# Designing a minibinder for a PROP1-like PPR domain-containing protein

The target was a PROP1-like PPR domain-containing protein from Hologalegina.

Target sequence: MRMLASGVSPNAYTYAVLIRVLVKDAKFLKDAKEYVLEMMDKGMRPNAETYTAVFKGLVREEKLDEAVQLLEQMKAKGFVPDEKAVGEVLADKRGSVFRNVMNILFGN

Starting binder sequence: SESIIDLTEEEIEEKKESMVEDAREILKKAGLSDGDTEFIVSLVKAMLAAMVARGFFEKFLSKVAKNQ

The predicted pose of the binder on its target:
Amino acid sequence: MRMLASGVSPNAYTYAVLIRVLVKDAKFLKDAKEYVLEMMDKGMRPNAETYTAVFKGLVREEKLDEAVQLLEQMKAKGFVPDEKAVGEVLADKRGSVFRNVMNILFGN
Amino acid sequence: SESIIDLTEEEIEEKKESMVEDAREILKKAGLSDGDTEFIVSLVKAMLAAMVARGFFEKFLSKVAKNQ
């Protein structure tokens, strides 16, 4: 049994760590998004901590259309994000912006 | 600016070093051994270097495509 993550390869830990450090800087948010999609293309599933870190960065930078695009791309690759985890990230937004993002992401 | 190609070489190295230290701290807080931590840090370093190189290469390819 691997000690780095139950049921996940060492490469998944590497992506998760890299993504978390990239999202701290607006200049690297695009790269963080691309790494989430790349790990999924390689058969890995990003955990909630990993993908919410990217969504938090996009919300912080007021890039809500990019957050919707990323979620659609993840769903197209067979990943259904945890609605509660994403909703908590978006709770810092108010009014129509928050409602519109939730409607797009979770299907009403 | 919005991309790594707008940073000076010095700024890129400072960012990479800061990101490496952040990664090391994350891994240590997660309880990994020193050996496992440094193995993953070496991978993070390599991925950061490739990321920077890819950004510059994609800018070059964009210029070539415009000149067709």

All structures and binding effects here were computed, and only experiments could confirm them.

## The two binder helices

The first mutant, E2D/L43Q, was predicted to be helpful. On the binder's second helix, Leu43 had simply rested against target Thr14. Gln43 kept that contact and added a hydrogen bond, as an amide can with a threonine hydroxyl. Asp2, in the N-terminal loop, only grazed the target, much like Glu2. The new bond was a plausible source of the gain, although the swaps were not separated. This mutant became the reference, the best design so far and the base for further swaps.

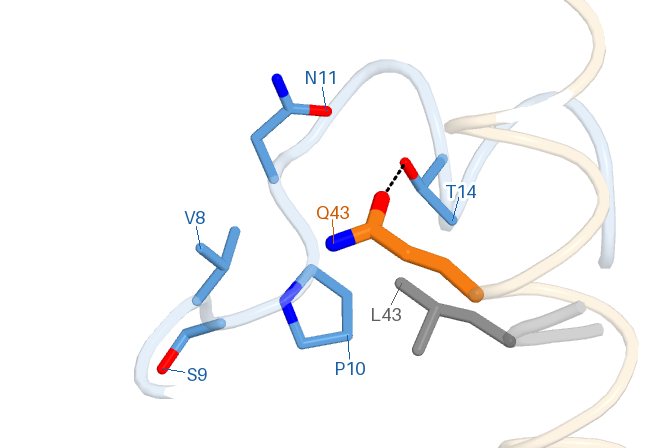
L43Q near target Val8, Pro10 and Thr14, with the old side chain gray, the new one orange and target residues blue. Dashes in these pictures mark polar contacts in a single prediction; the discussion ignores those that don't recur across predictions.

I26V/A50K was predicted to be harmless but brought no gain, so the reference stayed. On the first helix, valine lay against target Arg20 as isoleucine had, suggesting that a smaller hydrophobic group sufficed. Neither alanine nor lysine at binder position 50 made a lasting contact.

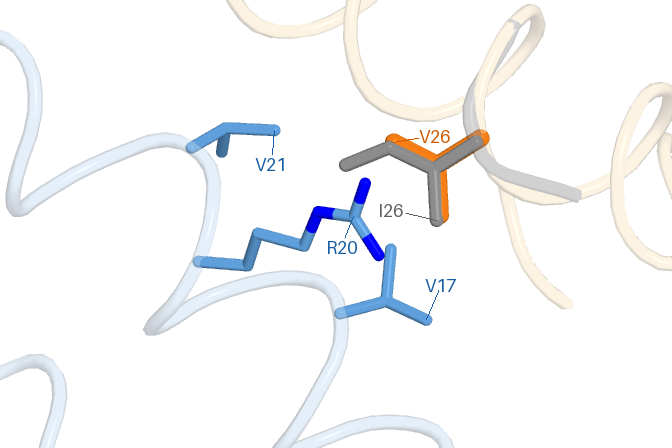
I26V with target Val17, Arg20 and Val21.

M19Y/M51F was predicted to be very harmful. Binder Tyr19 kept methionine's contacts with target Val21 and Phe28, reached Leu22 and hydrogen-bonded to Asp25. On the second helix, however, Met51 had touched target Leu22, Phe28, Asp31 and Tyr35, and Phe51 retained only Phe28 and Asp31. Binder Met47 also lost its backbone hydrogen bond to target Tyr35. Rigid rings may have fitted this surface less well than flexible methionines.

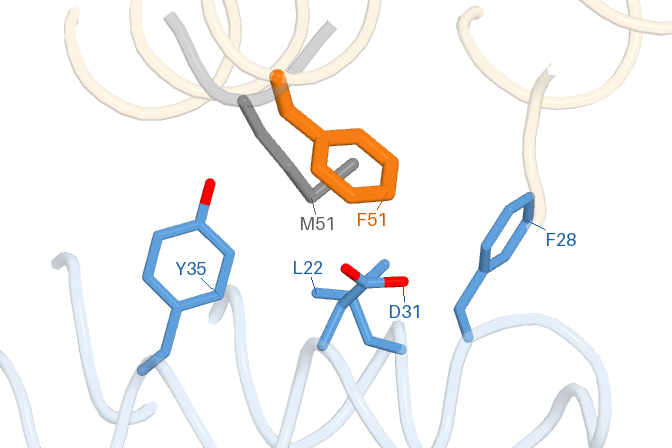
M51F with target Leu22, Phe28, Asp31 and Tyr35.

The prediction for I40R/V44R, both on the second helix, was severely harmful. Binder Ile40 had covered target Tyr13 and Thr14, while Val44 lay just within reach of Thr14 and Leu18. The mutant could not be placed reliably on the target, so its contacts were unknown. One or both long, charged side chains may have lacked room.

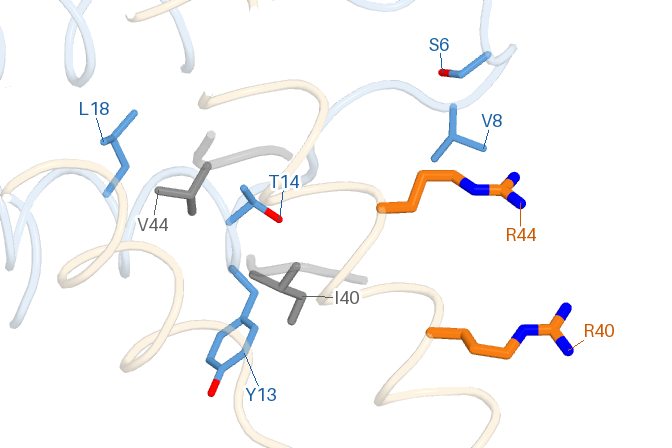
I40R/V44R laid onto the reference pose, with target Tyr13, Thr14 and Leu18.

L27V/F39K came out as harmless in the prediction and was not kept. Binder position 27, on the first helix, traded target Tyr13 for Val17, which binder Ile26 now touched too. On the second helix, Lys39 gave up the contact Phe39 had made with target Val8. That contact seemed dispensable, or was offset by the new ones.

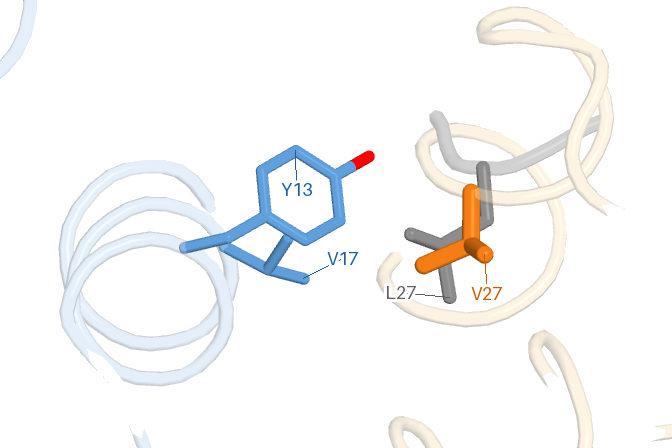
L27V with target Tyr13 and Val17.

M19L/G55L was also predicted to be harmless, leaving the reference unchanged. Binder Leu19 met target Val21 and Phe28 just as methionine had, and Leu55 only brushed target Asp31, where glycine had made no steady contact. One hydrophobic side chain appeared to stand in for another in this setting.

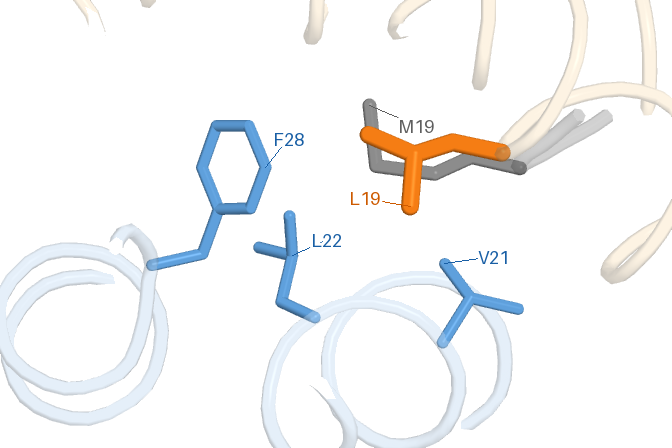
M19L with target Val21, Leu22 and Phe28.

For K15R/L27Y, both on the first helix, the predicted effect was strongly harmful. Binder Arg15 preserved lysine's salt bridge to target Asp25 and its contact with Phe28. Tyr27 touched target Val17 as well as Tyr13. Nearby, binder Leu32 lost target Tyr13, and Ile40 lost both Tyr13 and Thr14. The bulky ring may have displaced its neighbours, but contacts were also gained elsewhere, so the explanation remained tentative.

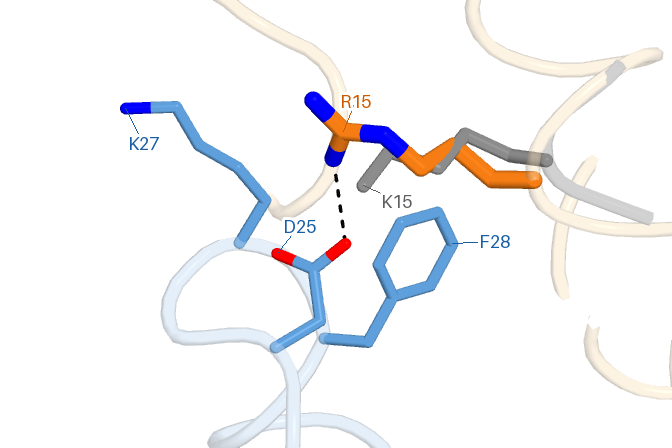
K15R with target Asp25, Lys27 and Phe28.

I26D/L48N was predicted to be highly harmful. Binder Ile26 had lain against target Arg20, and Leu48, on the second helix, against target Leu18. The mutant bound in a different modelled pose, with Asp26 making no steady contact and Asn48 skimming target Gly7 and Val8. Making two hydrophobic positions polar probably removed support for the original pose, and no salt bridge to Arg20 appeared in return.

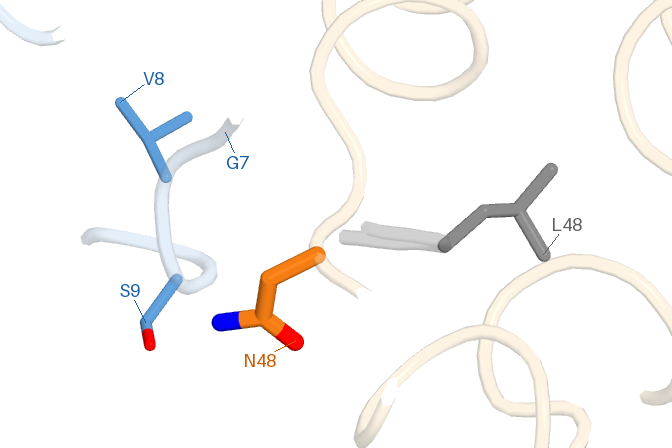
L48N with target Gly7, Val8 and Ser9, the old binder laid onto the new pose.

## The N-terminal loop and the helical contacts

D2Q/I40R was predicted to be harmless, and the reference stood. Binder Gln2 remained at the fringe, like aspartate. Arg40 kept isoleucine's contact with target Tyr13 and hydrogen-bonded to Asn11 and Thr14. Since arginine could be accommodated here, the earlier result with I40R/V44R more likely came from Arg44, or from the two arginines together.

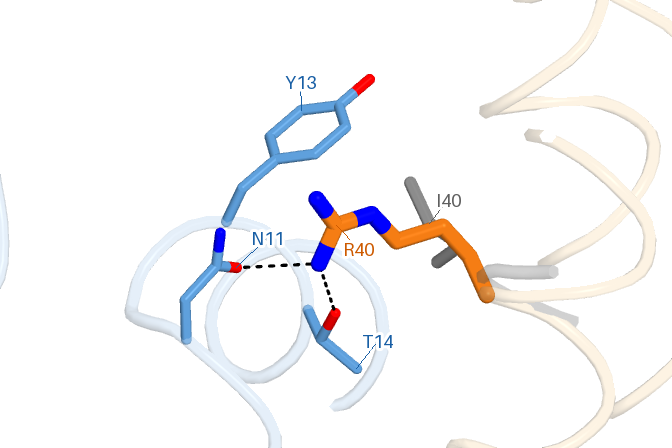
I40R with target Asn11, Tyr13 and Thr14.

The prediction for S1E/S3W, in the N-terminal loop, was helpful. Binder Ser1 had made a backbone hydrogen bond to target Lys27, whereas Glu1 formed a salt bridge with target Lys63. Ser3 had hardly reached Lys27, but Trp3 lay against target Lys27, Phe28 and Asp31 and hydrogen-bonded to Asp31. Tryptophan offers both a broad ring and an NH donor, which suited this mixed surface.

The rest of the loop adjusted. Binder Asp6 gained packing and a salt bridge with target Lys27, and Leu7 met target Phe28 as Ile4 left it. Both swaps were carried forward in the new reference.

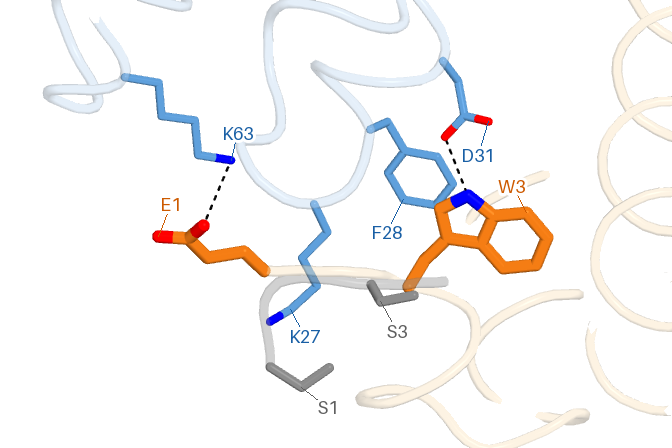
S1E/S3W with target Lys27, Phe28, Asp31 and Lys63.

On this reference, M19L/F39K was predicted to be harmful. Binder Met19 had touched target Val21, Leu22 and Phe28, but leucine missed Phe28. Lys39 again lost target Val8. In the loop, Asp6 stopped packing against target Lys27 and Leu7 left target Phe28, suggesting that a change on the helix could loosen the loop.

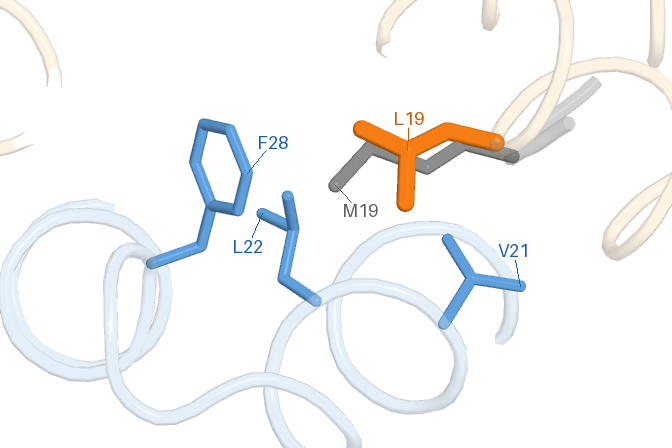
M19L with target Val21, Leu22 and Phe28.

L27V/F39K, repeated on the new reference, was again predicted to be harmless and was not adopted. Binder position 27 moved from target Tyr13 to Val17, and position 39 let go of target Val8. That F39K was tolerated here pointed to M19L as the likelier cause of the preceding loss.

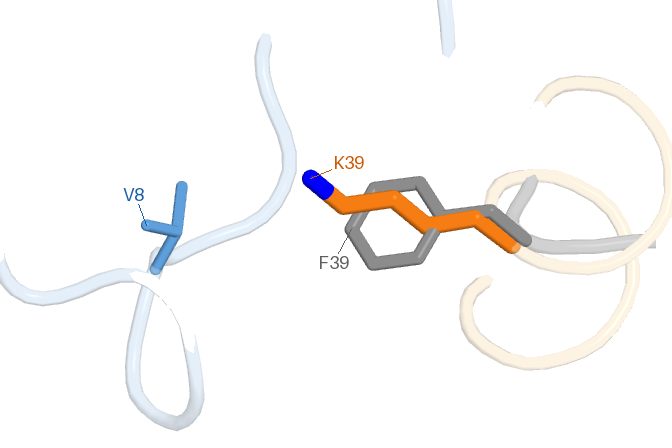
F39K with target Val8.

W3S/M19L had a harmful predicted effect. Binder Leu19 kept all of methionine's partners this time, but Ser3 lost tryptophan's packing and hydrogen bond and merely grazed target Lys27. Binder Asp6 lost its hold on Lys27, and Leu7 its contact with target Phe28. This fitted a role for Trp3 in anchoring the loop, though M19L could have shared the blame.

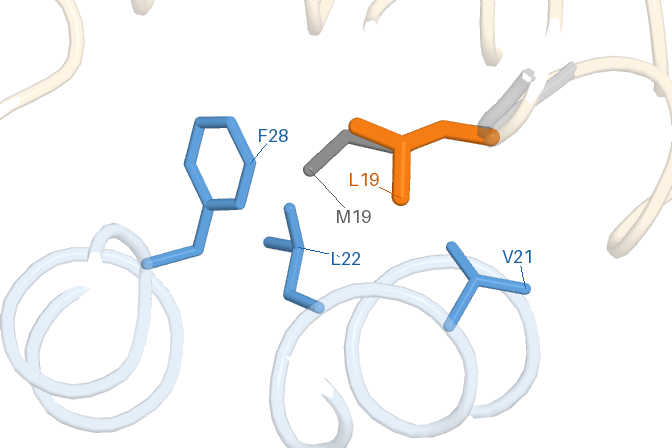
M19L with target Val21, Leu22 and Phe28.

## The second helix and its neighbours

D2T/L48H was predicted to be severely harmful. Binder Asp2 had scarcely touched target Lys27, while Leu48 had rested on target Leu18, and the mutant gave no dependable pose. Position 2 had tolerated other residues, whereas both mutants with a polar residue at 48 lost the original pose. Leu48 therefore looked important, although it was never swapped alone.

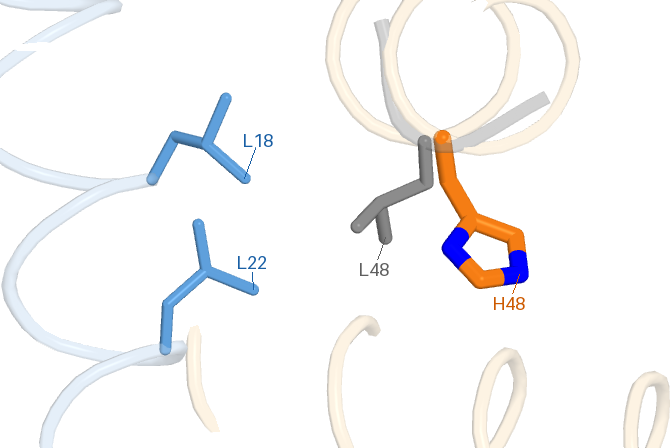
L48H laid onto the reference pose, with target Leu18 and Leu22.

I26V/S62Y was harmless by prediction and did not replace the reference. Binder Val26 again kept the contact with target Arg20. Position 62, far along the second helix, made no lasting contact as serine or tyrosine, so the larger side chain apparently had nothing to engage.

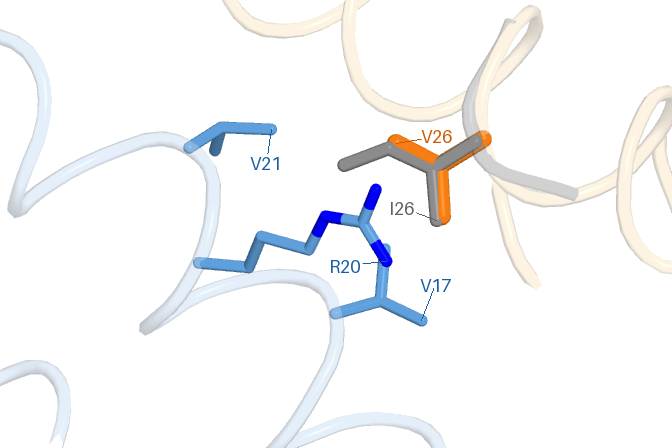
I26V with target Val17, Arg20 and Val21.

Q43L/M47Y was predicted to be very harmful. Binder Gln43 had hydrogen-bonded to target Thr14 and the backbone of Val8, while leucine could only rest on Thr14. Tyr47 kept methionine's packing with target Tyr15, Leu18 and Tyr35, but lost Pro10 and the backbone hydrogen bond to Tyr35. Binder Asp6 also lost its salt bridge. The missing polar bonds offered a likely explanation, without showing which swap cost more.

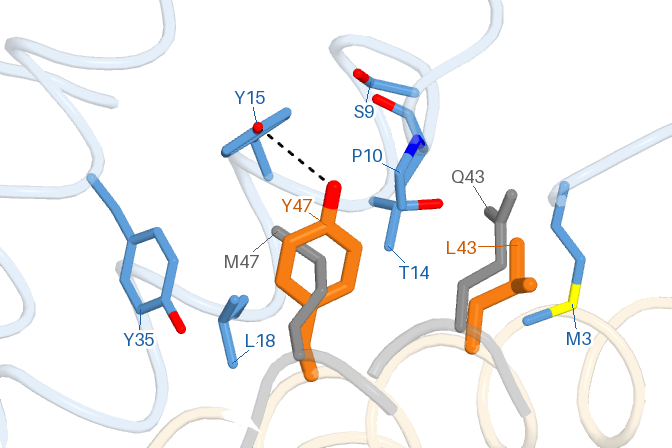
Q43L/M47Y with target Pro10, Thr14, Tyr15, Leu18 and Tyr35.

For M19L/A46S the prediction was harmful. Binder position 46 had no steady contact before or after, and Leu19 still touched target Val21, Leu22 and Phe28. Yet binder Leu7 lost target Lys27 and Phe28, and Asp6 no longer packed against Lys27. Every M19L mutant of this reference had lost loop contacts. Methionine may have supported the loop arrangement that arrived with S1E/S3W, which would explain why leucine was tolerated earlier.

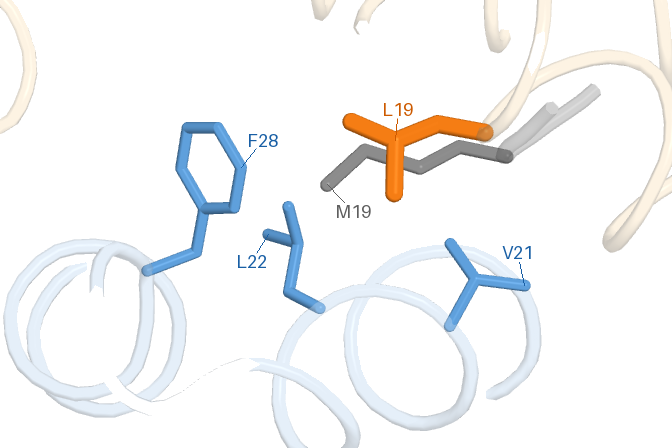
M19L with target Val21, Leu22 and Phe28.

## What this target wants from a binder

The best design was S1E/E2D/S3W/L43Q. It was predicted to be far better than the start, and its interface was modelled with confidence.

Final binder sequence: EDWIIDLTEEEIEEKKESMVEDAREILKKAGLSDGDTEFIVSQVKAMLAAMVARGFFEKFLSKVAKNQ

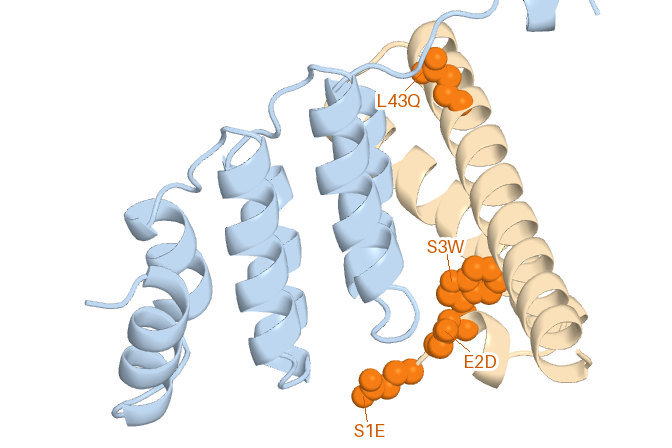
The whole final complex, with the target pale blue, the binder pale orange and side chains that differ from the start as orange spheres.

The predictions favored a hydrophobic centre, with binder Met19, Met47, Leu48 and Met51 covering target Leu18, Val21, Leu22, Phe28 and Tyr35. Around it they favored matched polar groups: binder Gln43 bonded to target Val8 and Thr14, Lys15 to Asp25, Asp22 to Lys24 and Arg54 to Tyr35. In the binder's loop, the preferred design had tryptophan at 3 and leucine at 7 against target Phe28, with acidic residues at 1 and 6 facing target Lys63 and Lys27.

Binder positions 2, 39, 40, 46, 50, 55 and 62 were less clearly constrained, and all but 46 changed in mutants with no predicted cost. Valine served at 26 and 27. The predictions argued against polar residues at 48, arginine at 44, aromatic rings at 19, 27, 47 or 51, and leucine at 19 once the loop was anchored. Because all swaps came in pairs, each of these warnings remained an inference.